Target, an antibiotic biosynthesis monooxygenase from Actinomycetota: MIIVLGEATAAGSTLDELIAASLAHVRRSRTEPGCLSHDVARDPENPNRLLFTERWADRADLERHFEVPASREFVATVRRCCGDQFAIATYATGDD

Starting nanobody, numbered sequentially along the chain: EVKLVESGGGLVQPGGSLRLSCAASGSLSSFNIVGWYRQTPGKQRDLVADIILYSLIDYGDSVKGRFTISRDNTKNTVYLQMNSLKPEDTAVYYCYGKVNPDNGYWGQGTQVTVSS

Backbone model:
Amino acid sequence: MIIVLGEATAAGSTLDELIAASLAHVRRSRTEPGCLSHDVARDPENPNRLLFTERWADRADLERHFEVPASREFVATVRRCCGDQFAIATYATGDD
Amino acid sequence: EVKLVESGGGLVQPGGSLRLSCAASGSLSSFNIVGWYRQTPGKQRDLVADIILYSLIDYGDSVKGRFTISRDNTKNTVYLQMNSLKPEDTAVYYCYGKVNPDNGYWGQGTQVTVSS
């Protein structure tokens, strides 16, 4: 299983656009093969910051997710709304 | 501490090629985002290319199809292959890398000049 942690901080004027795009992105992503969960929340300590938590069955499913045109459009929206104020990391779960 | 050091800039004729390199002094594998920006005098830095999570590659519209970004974690190096260079590509090219939004690193820049 691959865990994805993401964060994006909008300018005050772009926050509503980021929220709308993020909701559309997570809802669409949940329909993809291998998506186990995909969620977005607002940071209660910084209301312009959104936090993403994702679980993918394997890395191949996650890589296919990045190739979806709508996923690429979402990244473009994040860049427009946030500039360089975004980050993402992946973690493979260990063998149990 | 991580430092990013660019190399490979220089003077080239239109239609020529250059390969830029960005050497990381620490482990490049810790960067979830690596890439290149460029800046002309009096303008903002523009995205040239970046790689997110080893696989999500994006290019600025004006360089798409001509430039190729790559990373080699075993050599701690990010590359930018620039083909079919135009006078409009003249700029200072900056390497960057990011671990998180608050922990980003910039190189010192390397000049690329495309002149007939």

The site spanned target helices carrying Phe66, Arg72, Val75 and Arg79, and a neighbouring strand from Phe86 to Thr90. The nanobody's CDR2 laid leucines against it and offered Asp50 and Asp58 to Arg79, while its Asn32 and Lys98 hydrogen-bonded to the target's backbone. All structures and binding outcomes here were computed, not measured. Each mutant was made from the best design so far, the incumbent, and compared with it.

The first mutant was Y54F+P101V. Tyr54 in CDR2 had no steady contact, and Pro101 in CDR3 lay against target Glu7 and Ala87. The pair gave a predicted gain and became the incumbent. Phe54 settled against target Arg59, Leu62, Glu63 and Phe66, Val101 additionally reached Phe86, and the binder's Ile57 backbone hydrogen-bonded to Arg72. Either mutation could have helped by burying more nonpolar surface.

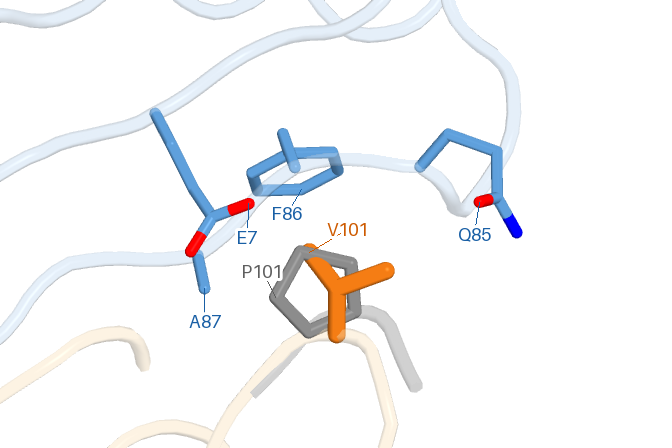
P101V beside target Glu7, Gln85, Phe86 and Ala87, with the old side chain gray, the new one orange and target residues blue. Dashes in these pictures mark polar contacts in a single prediction; some don't hold up in repeat predictions, and the text doesn't count them.

I57K altered the residue whose backbone bonded to target Arg72. It was predicted to be neutral, and the incumbent stayed. Lys57 only grazed Arg72, suggesting that neither this side chain nor the hydrogen bond counted for much.

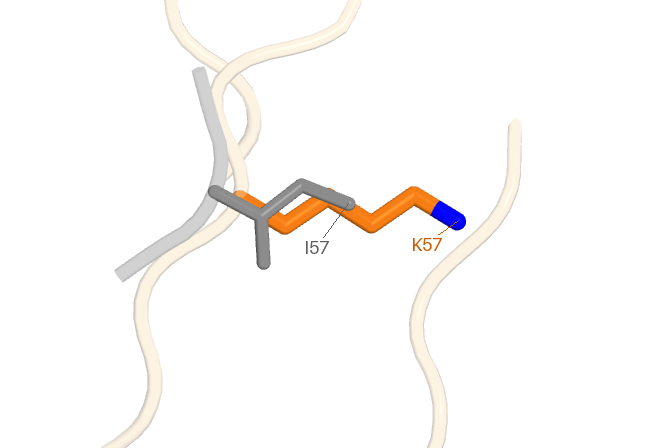
I57K, with no target residue close enough to draw.

In I52Y+L56A, Ile52 had rested on target Phe86, and Leu56 on Phe66, Arg72 and Val75. The mutant came out behind in the prediction. Tyr52 met Val75 instead, Ala56 made no lasting contact, and the binder's Leu53 and Phe54 lost Ala89 and Phe66, respectively. Enlarging one side chain while shortening another probably disturbed the fit of CDR2.

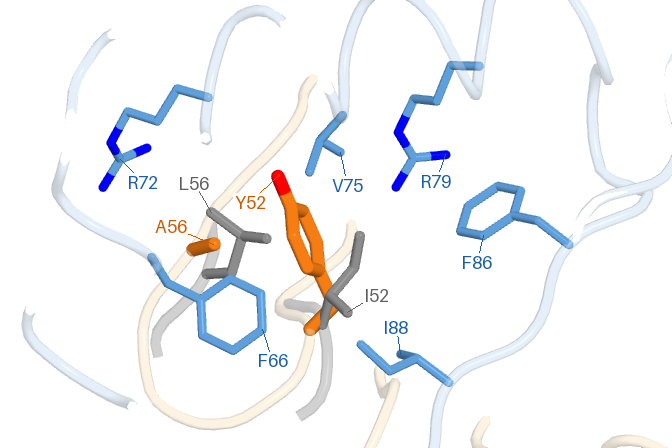
I52Y+L56A with target Phe66, Arg72, Val75, Arg79, Phe86 and Ile88.

N100T replaced a CDR3 asparagine that just brushed target Ala87. The modelled interaction was essentially unchanged, and the mutation was not kept. Thr100 had no steady partner, as might be expected at the rim of an interface.

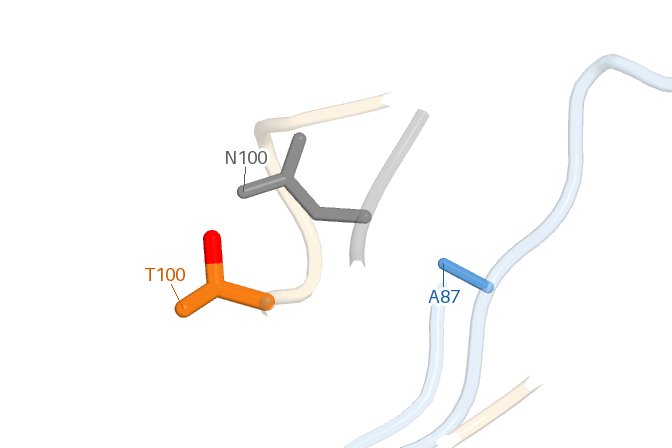
N100T near target Ala87.

L56Q+V101Y changed the leucine on target Phe66, Arg72 and Val75, and the valine on Glu7, Phe86 and Ala87. The predicted loss was large. No reliable pose emerged, so the contacts could not be read. A polar amide may have suited the helix poorly, or tyrosine may have crowded the strand.

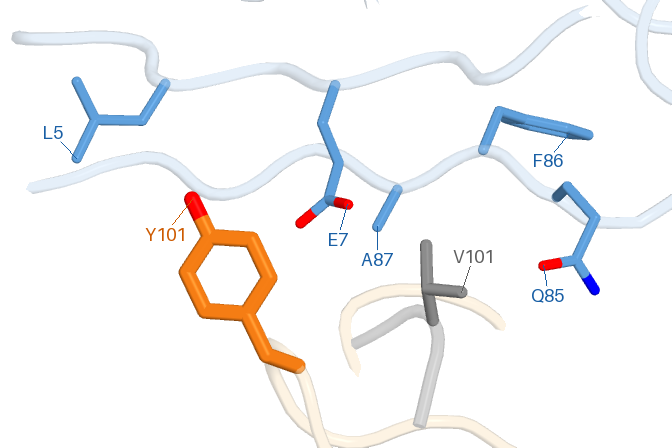
V101Y laid onto the earlier design's pose, with target Leu5, Glu7, Gln85, Phe86 and Ala87.

G104V added a side chain at a CDR3 position with no steady target contact. The predicted effect was positive, making this the new incumbent. Val104 also stayed clear of the target, and the binder's Leu56 let go of Arg72. The contacts did not explain the gain, though replacing a flexible glycine may have steadied the loop.

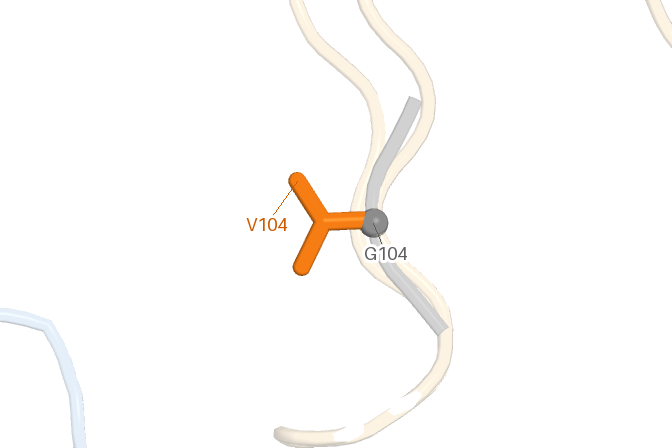
G104V, with no target residue within drawing range.

D50E+N100G lengthened an aspartate salt-bridged to target Arg79 and trimmed the asparagine near Ala87. It was predicted to be deleterious. Glu50 kept the bridge, and Gly100 still grazed Ala87. Elsewhere in the binder, Tyr37 gained a hydrogen bond to Arg79, and Val101 traded Gln85 for Ala87. These contacts offered no clear cause; a longer acid or a looser CDR3 could each have carried a cost.

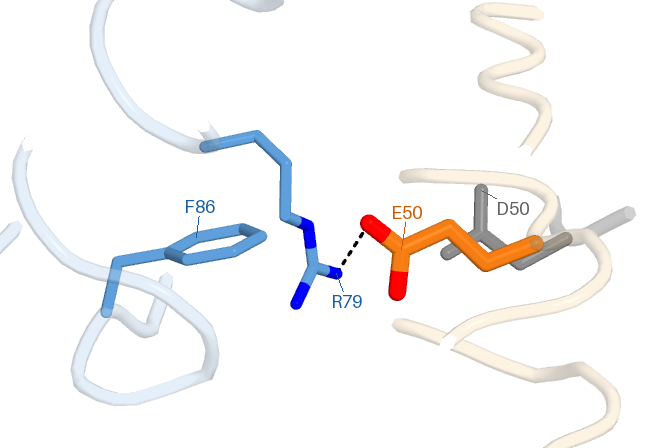
D50E with target Arg79 and Phe86.

F54A+L56M removed the ring then lying on target Arg59, Leu62, Glu63 and Thr90, and replaced the leucine on Phe66. It came out level in the prediction, leaving the incumbent in place. Ala54 lost the ring's contacts, while Met56 touched both Phe66 and Val75. Methionine may have offset the loss, or the ring may have contributed less than its contacts implied.

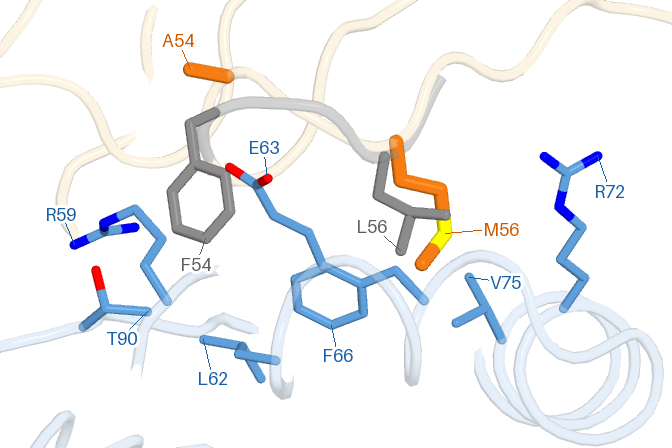
F54A+L56M with target Arg59, Leu62, Glu63, Phe66, Val75 and Thr90.

L53K+F54R put positive charges in place of that same ring and of Leu53, which touched target Phe66, Ile88, Ala89 and Thr90. The modelled interaction got much weaker. Lys53 retained only Thr90 and Arg54 found no stable partner, although the binder's Leu56 regained Arg72. Charged groups are costly to strip of water, which probably made them poor matches for this largely nonpolar patch.

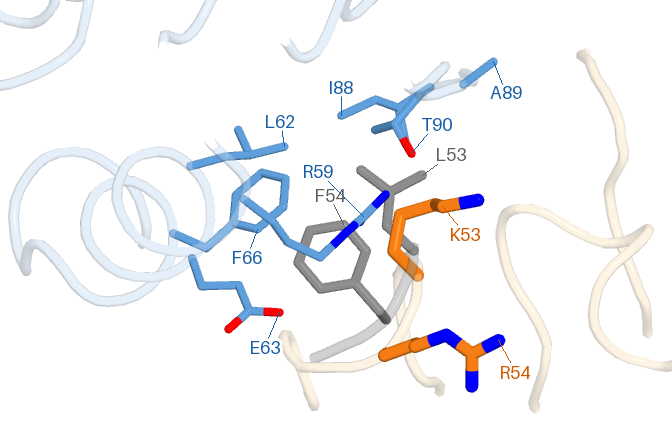
L53K+F54R with target Arg59, Leu62, Glu63, Phe66, Ile88, Ala89 and Thr90.

F54W+I57K enlarged the ring on target Arg59, Leu62, Glu63 and Thr90, and revisited the isoleucine skimming Arg72. This mutant came out ahead in the prediction and took over as incumbent. Trp54 covered the same residues, Lys57 remained marginal, and the binder's Leu53 lost Ala89. Since I57K alone had been neutral in an earlier background, tryptophan was the likelier contributor, perhaps because its broad ring covered more of Leu62 and the hydrocarbon stems of Arg59 and Glu63.

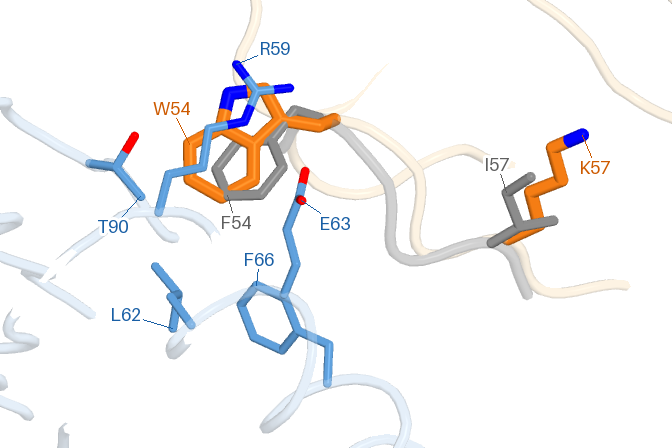
F54W+I57K with target Arg59, Leu62, Glu63, Phe66 and Thr90.

I33L+W54L swapped that tryptophan and the CDR1 isoleucine on target Phe86 for leucines. The predicted effect was strongly negative. Leu33 still met Phe86, but Leu54 barely reached Arg59 and Glu63. Lost ring coverage was a plausible cause, although the altered branching at 33 could also have mattered.

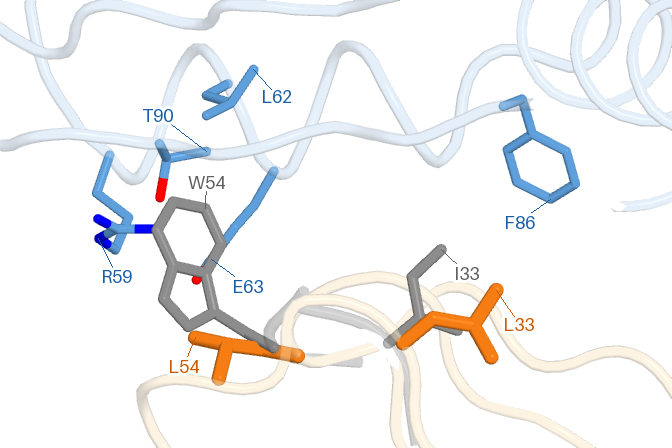
I33L+W54L with target Arg59, Leu62, Glu63, Phe86 and Thr90.

I33V+W54Q changed the same residues, again at target Phe86 and the patch around Leu62. It fell far behind in the prediction. Neither new side chain held a contact, and the binder's Leu53 and Leu56 picking up Ala89 and Val75 did not make up for it. Valine was probably too short, and glutamine a poor stand-in for a flat ring.

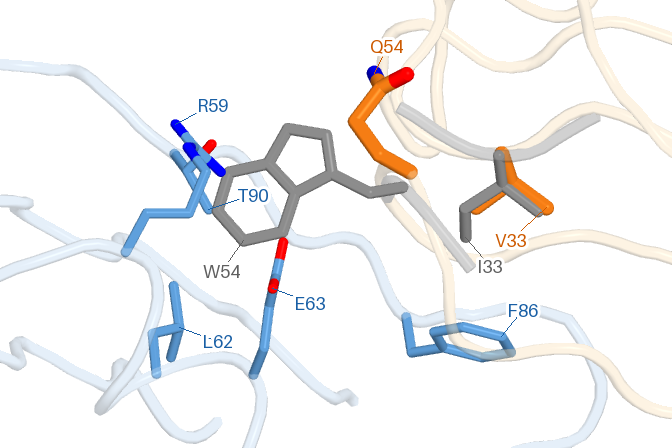
I33V+W54Q with target Arg59, Leu62, Glu63, Phe86 and Thr90.

In L56D+D58S, Leu56 had leaned on target Phe66, and Asp58 had packed against and salt-bridged Arg79. A large predicted loss followed. Asp56 only skirted Arg72 and Val75, Ser58 hardly reached Arg79, and the binder's Trp54 slipped off Thr90. Giving up a hydrophobic contact and a charge pair together likely explained it.

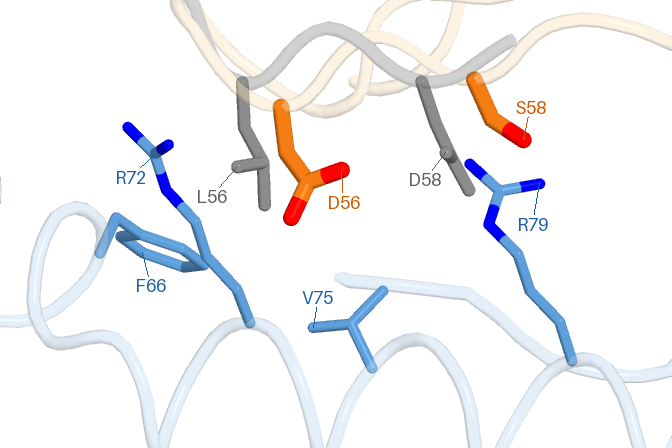
L56D+D58S with target Phe66, Arg72, Val75 and Arg79.

D58I+K98Y replaced the same acid at target Arg79, along with the CDR3 lysine hydrogen-bonded to the backbone of Asp84 and Phe86. It was predicted to be strongly deleterious. Ile58 packed on Val75 and Tyr98 on Ala87, without the old polar bonds. The binder's Asn32 lost its bond to Ile88, and Val101 left Glu7 and Gln85. New contacts from the binder's Ile33 to Ile88 and Tyr96 to Arg79 apparently could not replace the polar anchors.

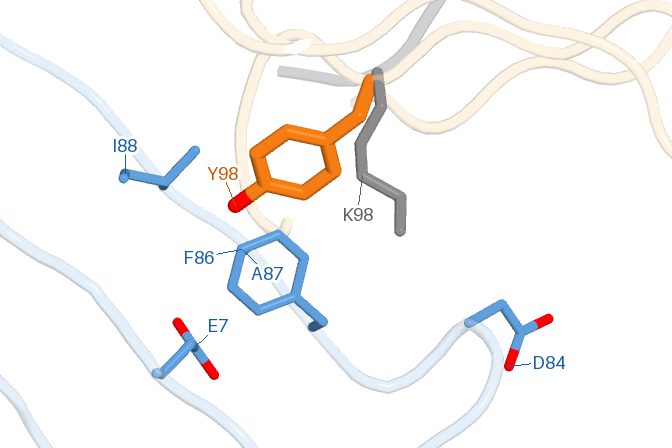
K98Y with target Glu7, Asp84, Phe86, Ala87 and Ile88.

L56D was then tried alone, removing the leucine from target Phe66. The modelled interaction got weaker. Asp56 touched Val75 and even formed a salt bridge with Arg79, while the binder's Ile52 and Trp54 gained Arg79 and Phe66, respectively. Another acid for an already paired arginine seemed worth less than the leucine. The loss was smaller than with L56D+D58S, suggesting that Asp58 mattered in its own right.

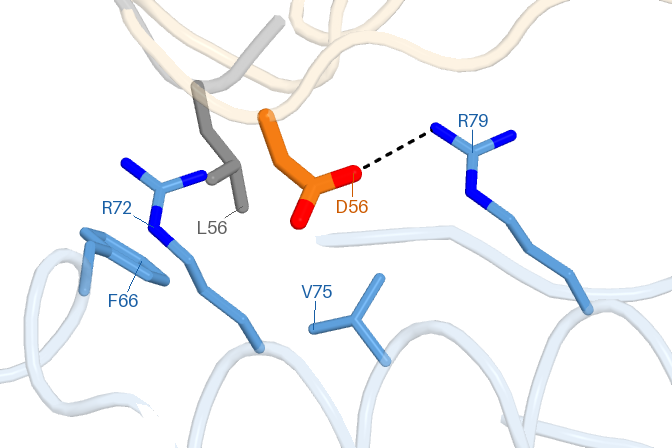
L56D with target Phe66, Arg72, Val75 and Arg79.

I52S changed an isoleucine that by then only lightly touched target Val75, Arg79, Phe86 and Ile88. The predicted loss was large, and the complex had no dependable pose. Despite its faint contacts, Ile52 may have filled space between these residues or supported the shape of CDR2, which a small polar serine could not do.

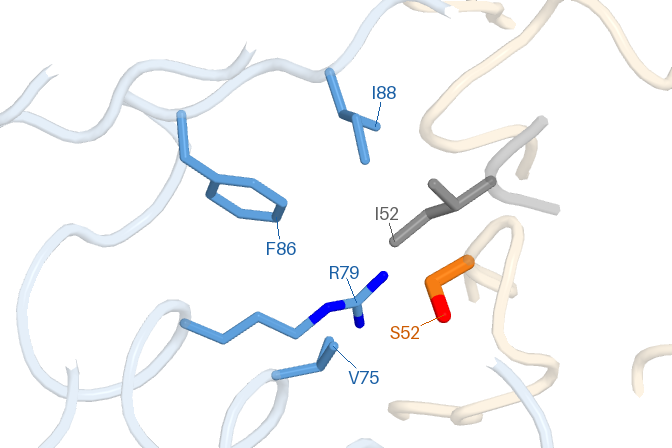
I52S with target Val75, Arg79, Phe86 and Ile88.

I33V+I52V took one carbon from Ile33, on target Phe86, and one from the lightly engaged Ile52. The mutant came out far behind in the prediction. Val33 lost Phe86, which Val52 now touched, and the binder's Trp54 shifted from Thr90 to Phe66. Packing around Phe86 appeared sensitive to small losses of volume, though the two mutations could not be separated.

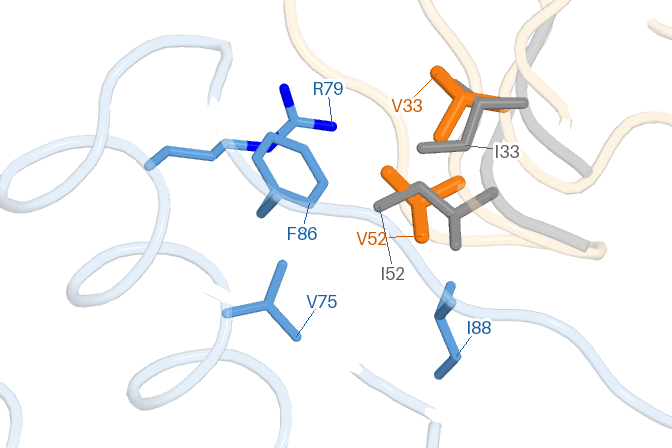
I33V+I52V with target Val75, Arg79, Phe86 and Ile88.

The best design overall carried Y54W+I57K+P101V+G104V. It showed a large predicted gain over the start, with an interface modelled at moderate confidence.

Final sequence: EVKLVESGGGLVQPGGSLRLSCAASGSLSSFNIVGWYRQTPGKQRDLVADIILWSLKDYGDSVKGRFTISRDNTKNTVYLQMNSLKPEDTAVYYCYGKVNVDNVYWGQGTQVTVSS

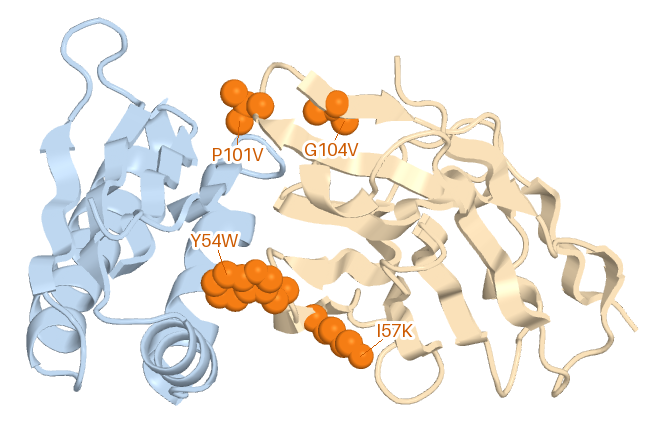
The final complex, with the target pale blue, the binder pale orange and side chains that differ from the start as orange spheres.

Against this target, the predictions favored a hydrophobic CDR2 flanked by polar anchors. The preferred binder had tryptophan at 54 over target Arg59, Leu62, Glu63 and Thr90, leucine at 53 on Phe66 and Ile88, a sizeable nonpolar residue at 56 on Phe66, and isoleucines at 33 and 52 around Phe86. It kept Asp50 and Asp58 paired with target Arg79, and Asn32 and Lys98 bonded to the target's backbone. Valine at binder position 101 sat against the strand, and valine at 104 was favored without touching the target, while 57 and 100 each tolerated a substitution.

The predictions disfavored charged or polar residues at binder positions 52, 53, 54 and 56, shortening the isoleucines, and trading polar anchors for bulk. Most of these lessons came from paired mutations, so they apply more firmly to each patch than to any single residue.